Point mutations in a nanobody designed against a Campylobacterales iron transporter

The nanobody covers a surface of the Campylobacterales iron transporter that is built mainly from β-strands, with adjoining loops and a short stretch of helix. Aliphatic side chains lie among lysines and glutamates here, offering both nonpolar and charged partners.

Target sequence: MVTLADLKAGESVKIINVKADKDLKQRLGSFGVRKNSIVKVVNHSIAKSTIEIEVATTKIALRAQEAKEIEVEAL

Starting nanobody sequence: EVQLVESGGGLVQTGGSLRLSCTASGSISSLKFMGWYRQVPGTQYELVAGIFRRGRLFYEDSVKGRFTISRDNAKNTLYLQMNSLKPEDTGMYYCAGDWPGESSFSWGQGTQVTVSS

Computed backbone of the complex, before any changes:
């Protein structure tokens, strides 16, 4: 299964499942990160284990371990 | 940077129709994604309808059968035909696109749609 953590900067995908626990899923949902959201990877820092994405009009930074909980598919 | 300009919003009564247009300053033929989002003040932006690179379409469940997304590549324009409008369709409608080589999506300024009961 491809996750958000597998993507490089410039890639865009649709979210198909957010597997995160209740607290993380609720926090992600408050930023618009949920099933059927279209997201673009703005930056992916392997060294810092972070990924910055744009969803709707919002840019957010996720830890790589959080991004592994978000399943995606190609557009 | 590609610029997007929306038009076609307005005030209509329940059951009415509107056609939104979004004209891009660059070619839309190679985009991975273009779509329409809407926001009711105080809420999150919601993807209403989208066109993907291979022509696959997306519609949010509440608009299926009433809204039709389309594009005219020669005019670099994305359309949203909105029929059978309901008060809950009221909101600011935004066009967005995903251009290669851009670090973020391009967004339009929005066009207001107000549906009176």
């Amino acid at each position: 299964m491809v996750t958000l953590a597998d993507l490089k900067a410039g890639e865009s995908v649709k979210i198909i499942n957010v597997k995160a626990d209740k607290d993380l899923k609720q926090r992600l949902g408050s930023f618009g990160v949920r099933k059927n959201s279209i997201v673009k990877v703005v930056n992916h820092s392997i060294a810092k284990s972070t990924i910055e994405i744009e969803v709707a009009t919002t840019k957010i930074a996720l830890r790589a371990q959080e991004a592994k909980e978000i399943e995606v598919e190609a557009l | 940077e590609v610029q997007l300009v929306e038009s076609g919003g307005g005030l209509v009564q329940t059951g009415g129709s509107l056609r939104l247009s979004c004209t891009a300053s660059g070619s839309i033929s190679s985009l991975k994604f273009m779509g329409w989002y809407r926001q009711v003040p105080g809420t999150q932006y919601e993807l209403v309808a989208g066109i993907f690179r291979r022509g696959r379409l997306f519609y949010e469940d509440s608009v299926k059968g009433r809204f039709t997304i389309s594009r005219d590549n020669a005019k670099n324009t994305l359309y949203l035909q909105m029929n059978s409008l309901k008060p809950e369709d009221t909101g600011m409608y935004y066009c967005a696109g995903d251009w290669p080589g851009e670090s973020s999506f391009s967004w339009g300024q929005g066009t207001q749609v107000t549906v009176s009961s």

Residues are numbered sequentially along each chain, not by an antibody scheme. All structures and binding effects described here are computed predictions, not experimental observations.

In the starting model, binder Phe105 in CDR3 rests against target Ile38, Val39, Lys40 and Glu54, while binder Asp98 pairs with target Lys40. CDR1 and CDR2 lie over target Asn36, Ile38 and Leu75, and the framework reaches the helix and the target loop containing Ala56 and Thr57. Every mutation is in the binder, and each variant is compared with the reference, the best design up to that point.

(1) The CDR3 mutation p.Phe105Tyr gives a large predicted loss. Phenylalanine packs against target Ile38, Val39, Lys40 and Glu54 and makes a backbone hydrogen bond to Glu54, whereas the tyrosine variant cannot be placed on the target with confidence. The two differ by one hydroxyl, which suggests that the site lacks room or a polar partner for it.

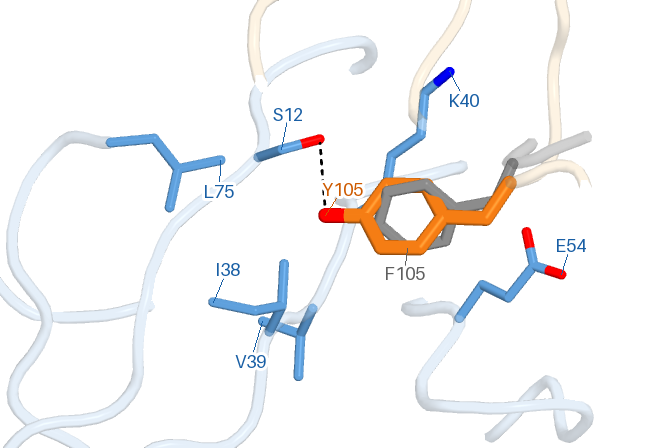
The p.Phe105Tyr site, with the old side chain in gray, the new one in orange and target residues, including Ile38, Val39, Lys40 and Glu54, in blue. Here and below, any dashes link polar atoms that lie close in one sampled model; only those that persist from model to model count as bonds in the text.

(2) In CDR2, p.Arg53Ala yields a predicted gain. The arginine has no stable contact with the target, and alanine only grazes target Leu75; elsewhere, binder Gln44 stops packing against target Ser30. These contacts do not explain the gain, although shedding a long, charged side chain with no target partner may help. This variant becomes the reference.

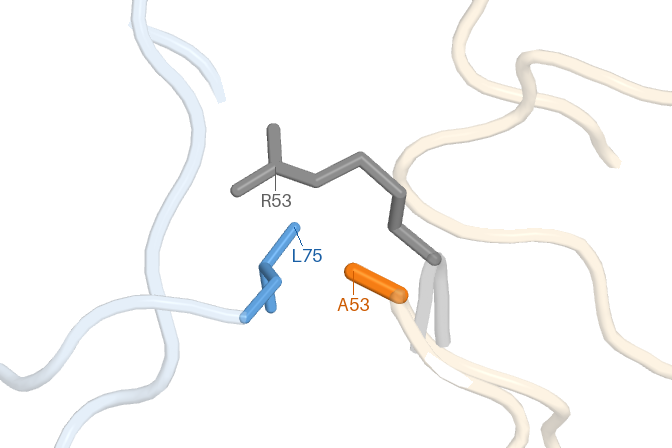
Binder p.Arg53Ala beside target Leu75.

(3) A large predicted loss follows from p.Phe105Ser. The phenyl ring lies across the target strands around Val39 and Lys40, and with serine no reliable binding arrangement emerges. A small polar side chain probably leaves this surface uncovered.

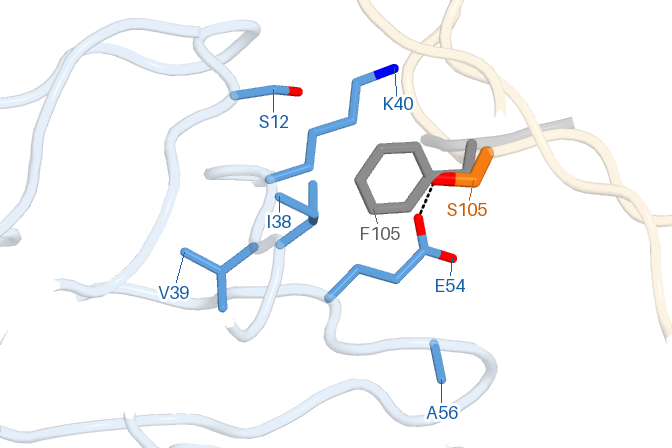
Binder p.Phe105Ser with target Ile38, Val39, Lys40 and Glu54.

(4) The mutation p.Ser104Phe, in CDR3, produces a predicted gain. Serine only brushes target Lys40, Glu54 and Lys59, while phenylalanine settles against Val42, Glu54 and Lys59. Glutamate and lysine carry their charges on hydrocarbon stems, which together with the valine plausibly form a nonpolar bed for the ring. Phe104 joins Ala53 in the reference.

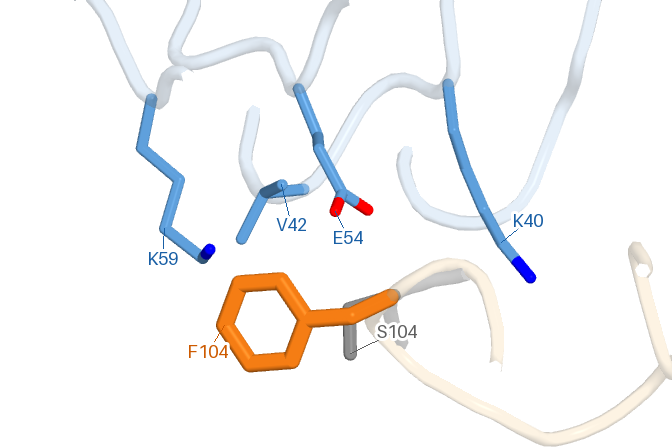
Binder p.Ser104Phe among target Lys40, Val42, Glu54 and Lys59.

(5) With p.Phe52Leu in CDR2, the result is a predicted gain. Phenylalanine contacts target Ile38 and Leu75. Leucine keeps only the Leu75 contact, but a salt bridge appears between binder Arg56 and target Glu73. The smaller side chain may let the loop settle so that these charges meet. Leu52 is carried forward with Ala53 and Phe104.

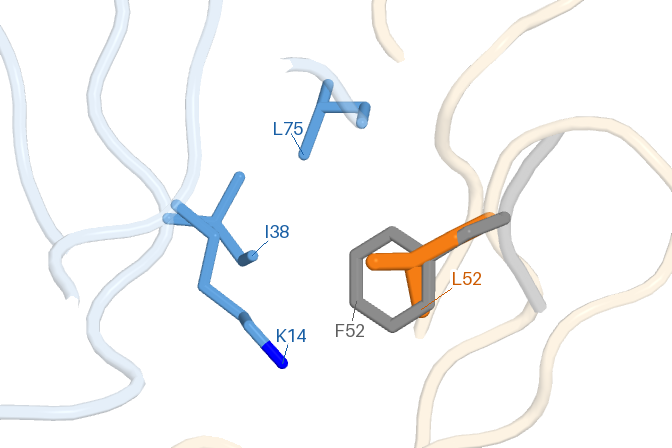
Binder p.Phe52Leu near target Lys14, Ile38 and Leu75.

(6) The CDR3 variant p.Ser103Asn shows a predicted loss. Serine makes only glancing contact with target Lys40, Val41 and Val42, whereas asparagine packs against Val42 and hydrogen-bonds to its backbone. The added contacts do not account for the result; stripping water from the amide or adjusting the loop may cost more than they return. Ser103 is retained.

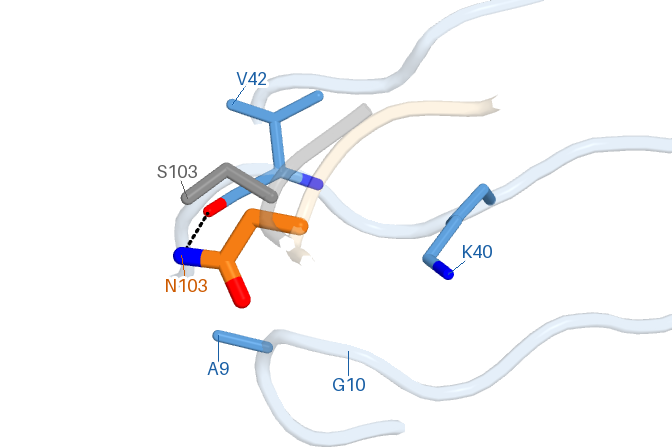
Binder p.Ser103Asn with target Ala9, Gly10, Lys40 and Val42.

(7) Introducing p.Phe105Ile leads to a predicted loss. Isoleucine preserves the packing against target Lys40 and Glu54 and the backbone hydrogen bond, but no longer reaches Val39. Binder Asp98 gains packing against target Lys40, while binder Arg56 loses both its salt bridge to target Glu73 and its proximity to target Lys14. A branched hydrophobic residue appears able to sustain the binding arrangement, though it covers the site less fully than the flat ring.

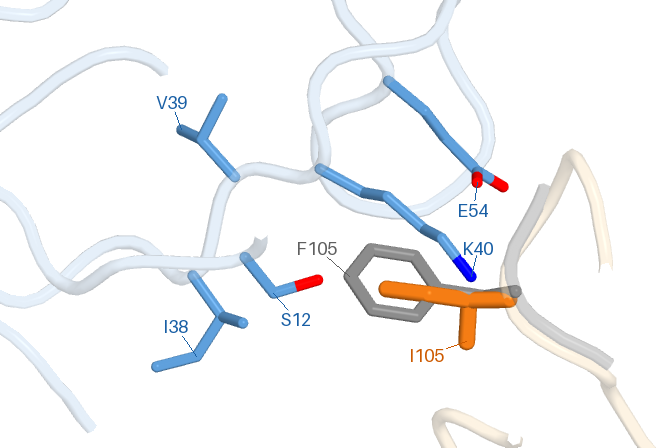
Binder p.Phe105Ile alongside target Val39, Lys40 and Glu54.

(8) In CDR3, p.Asp98Leu causes a large predicted loss. Aspartate hydrogen-bonds to target Ser12 and forms a salt bridge with target Lys40. Leucine's side chain can do neither, which is a likely reason that the variant has no dependable modelled position on the target.

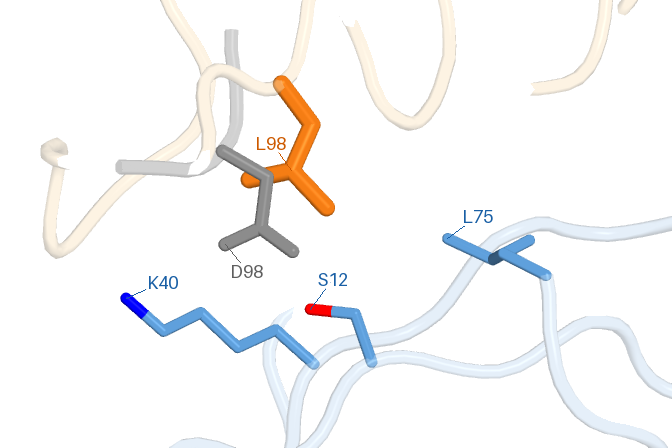
Binder p.Asp98Leu with target Ser12, Lys40 and Leu75.

(9) For p.Phe104Val, the prediction is a loss. Of the three target residues under the ring, Val42, Glu54 and Lys59, valine contacts only Glu54. It is nonpolar but seems too short to span the patch.

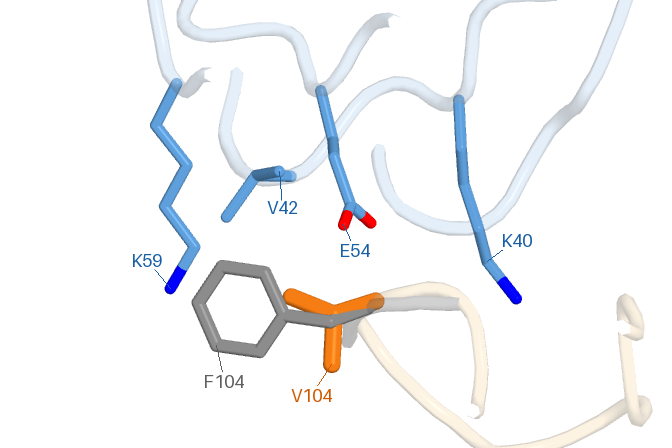
Binder p.Phe104Val near target Val42, Glu54 and Lys59.

(10) The p.Asp98Pro variant incurs a large predicted loss. Proline still lies against target Ser12 and Lys40, and binder Phe33 picks up a contact with target Leu75, but the hydrogen bond and salt bridge are gone. Taken with the leucine variant, this implies that nonpolar contact cannot stand in for the carboxylate. Proline may also constrain the base of CDR3.

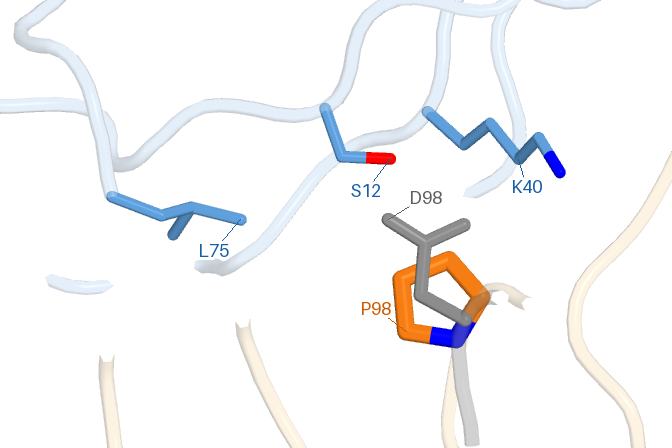
Binder p.Asp98Pro beside target Ser12, Lys40 and Leu75.

(11) Restoring the starting residue with p.Phe104Ser brings a predicted loss. Packing against target Val42, Glu54 and Lys59 gives way to marginal contact with Lys40, Glu54 and Lys59. A backbone hydrogen bond that binder Trp99 makes to target Lys40 in the reference also disappears. The predicted advantage of the ring therefore persists with binder Leu52 present.

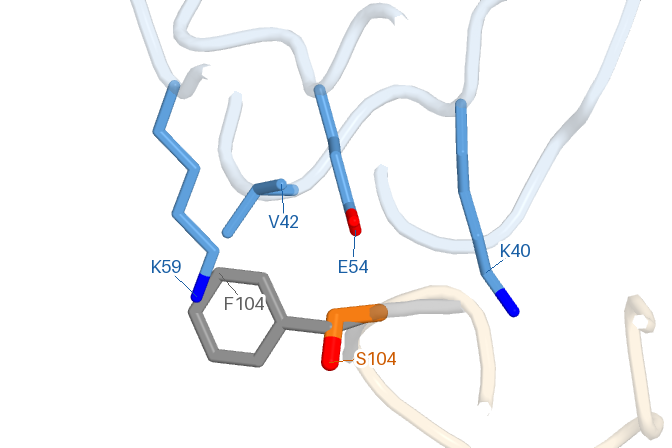
Binder p.Phe104Ser with target Lys40, Val42, Glu54 and Lys59.

(12) The CDR1 mutation p.Lys32Ile results in a large predicted loss. Lysine lies against target Leu75, whereas isoleucine only skims Leu75 and Ser12. Binder Leu47 gains contact with target Ile38, but binder Trp99 loses its backbone hydrogen bond to target Lys40. Lysine's long, flexible chain may reach where a shorter, β-branched one cannot, and the changes elsewhere suggest a shift in how the nanobody sits.

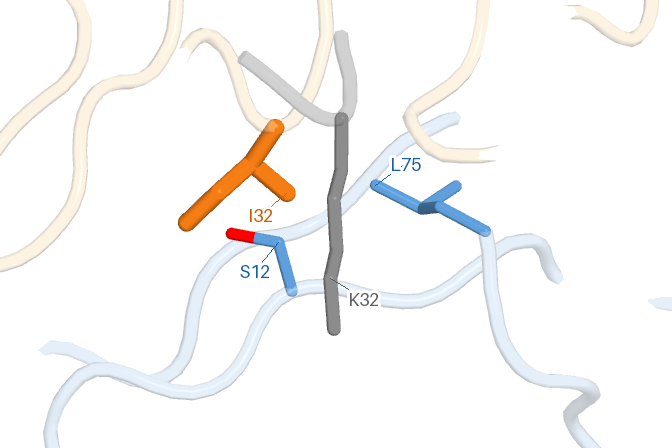
Binder p.Lys32Ile next to target Ser12 and Leu75.

(13) A predicted loss accompanies p.Arg56Tyr in CDR2. Arginine sits near the like charge of target Lys14 but also forms a salt bridge with target Glu73; tyrosine makes only faint contact with Lys14. The salt bridge is apparently worth more than relief from the repulsion.

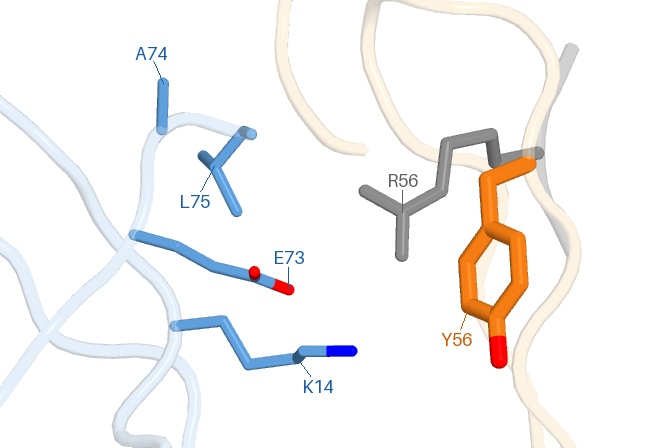
Binder p.Arg56Tyr with target Lys14, Glu73, Ala74 and Leu75.

(14) The mutation p.Phe105Pro carries a large predicted loss. Phenylalanine's packing against target Val39, Lys40 and Glu54 and its backbone hydrogen bond to Glu54 give way to a complex that cannot be modelled confidently. Proline offers less surface, lacks an amide hydrogen and restricts the backbone, any of which could contribute.

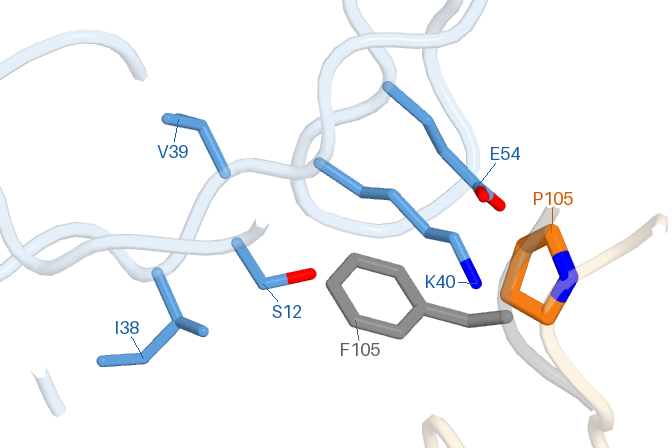
The p.Phe105Pro variant laid onto the pose of the reference, with target Ile38, Val39, Lys40 and Glu54.

(15) In CDR1, p.Phe33Leu gives a large predicted loss. Both side chains contact target Ile38, so the local packing does not explain it. Elsewhere, binder Leu52 parts from target Leu75, binder Arg56 loses its salt bridge to target Glu73, and binder Trp99 loses its backbone hydrogen bond to target Lys40. The ring may brace CDR2 and CDR3 in addition to touching the target.

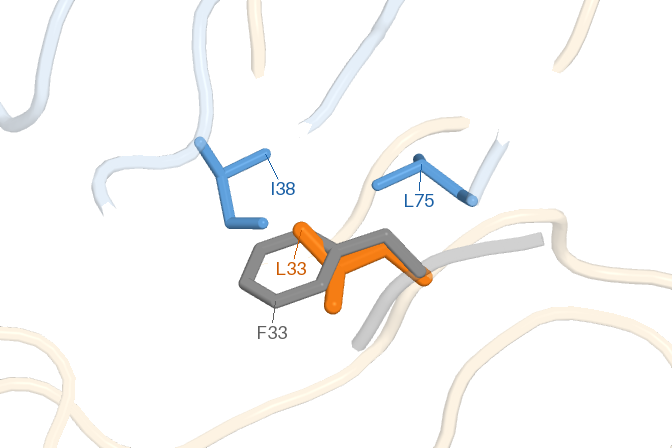
Binder p.Phe33Leu near target Ile38 and Leu75.

(16) Enlarging the ring with p.Phe104Trp produces a predicted loss. Tryptophan contacts the same target residues as phenylalanine, Val42, Glu54 and Lys59, leaving the difference unexplained. Alongside the serine and valine variants, it suggests a patch matched to a phenyl ring, where the bulkier indole fits less well.

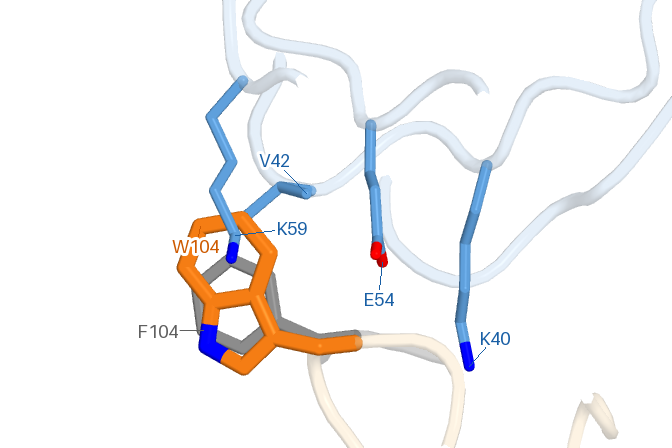
Binder p.Phe104Trp among target Lys40, Val42, Glu54 and Lys59.

(17) The CDR2 variant p.Phe58Val registers a predicted loss. Phenylalanine rests against Asn36 in a target loop, while valine holds no lasting contact with the target. Aromatic rings can lie against amide groups, and valine is probably too short to reach this one.

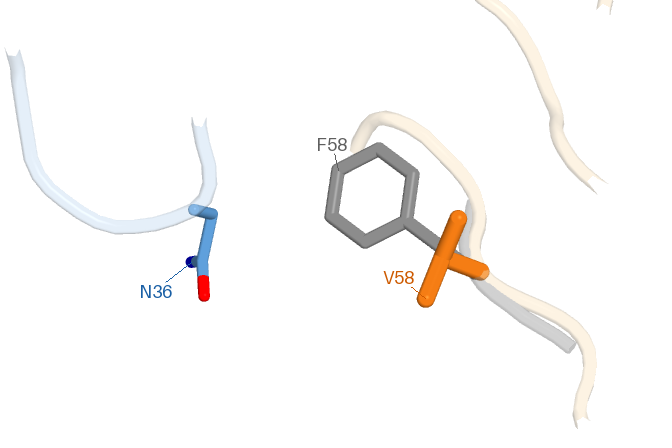
Binder p.Phe58Val beside target Asn36.

(18) With p.Phe105Arg, a large loss is predicted. The reference ring packs against target Val39, Lys40 and Glu54, but the arginine variant finds no well-defined placement. Although target Glu54 could in principle pair with arginine, confining a positive charge beside Val39 and Lys40 is likely to be costly.

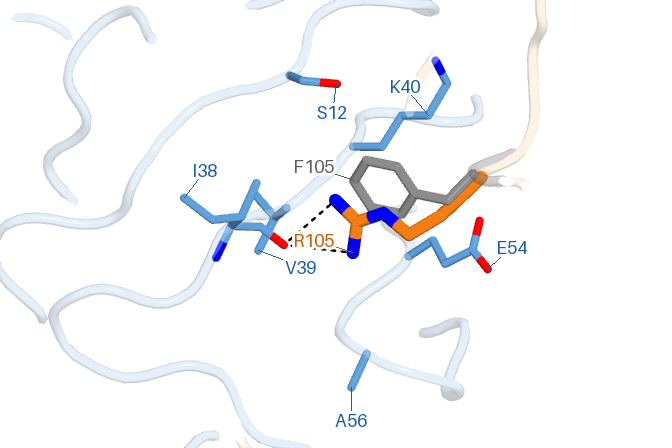
Binder p.Phe105Arg with target Ile38, Val39, Lys40 and Glu54.

The best design overall is variant 5, which combines p.Phe52Leu, p.Arg53Ala and p.Ser104Phe. It shows a large predicted gain over the starting nanobody, and its interface is modelled with moderate confidence.

Final nanobody sequence: EVQLVESGGGLVQTGGSLRLSCTASGSISSLKFMGWYRQVPGTQYELVAGILARGRLFYEDSVKGRFTISRDNAKNTLYLQMNSLKPEDTGMYYCAGDWPGESFFSWGQGTQVTVSS

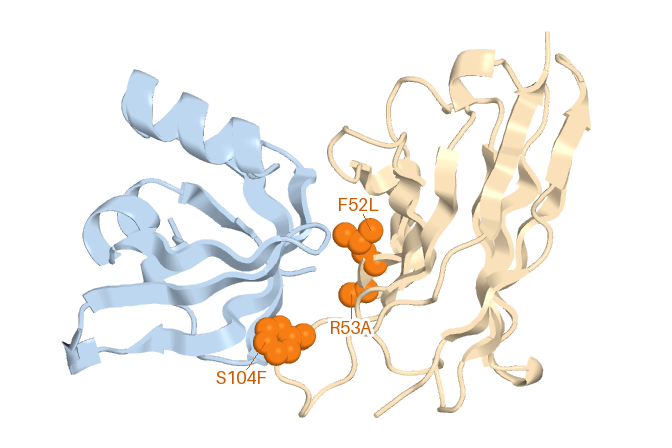
The whole final complex, with the target in pale blue, the binder in pale orange and the side chains that differ from the start as orange spheres.

The predictions favor a binder whose CDR3 lies along the target strands, with backbone hydrogen bonds from binder Trp99 and Glu102 to target Lys40 and from binder Phe105 to target Glu54. In this loop they favor aspartate at 98, facing target Ser12 and Lys40, and phenylalanine at both 104 and 105, covering target Val42 and Val39 and the neighboring lysines and glutamate. Binder position 103 does better with serine than with asparagine.

In CDR1 and CDR2, the favored residues are a long lysine at 32 and a leucine at 52 against target Leu75, phenyl rings at 33 and 58 against target Ile38 and Asn36, a small alanine at 53, and an arginine at 56 to pair with target Glu73. Binder framework residues Tyr37, Gln44, Tyr45 and Trp107 also contact the target, but no variant tests them.

The largest predicted losses warn against polar, charged or proline residues at binder position 105, nonpolar replacements for Asp98, and the shorter, branched side chains tried at 32 and 33. Neither extra hydrophobicity nor extra contacts reliably improve predicted binding. This surface appears to reward side chains that fit its patches in size and shape while leaving the surrounding salt bridges and backbone hydrogen bonds intact.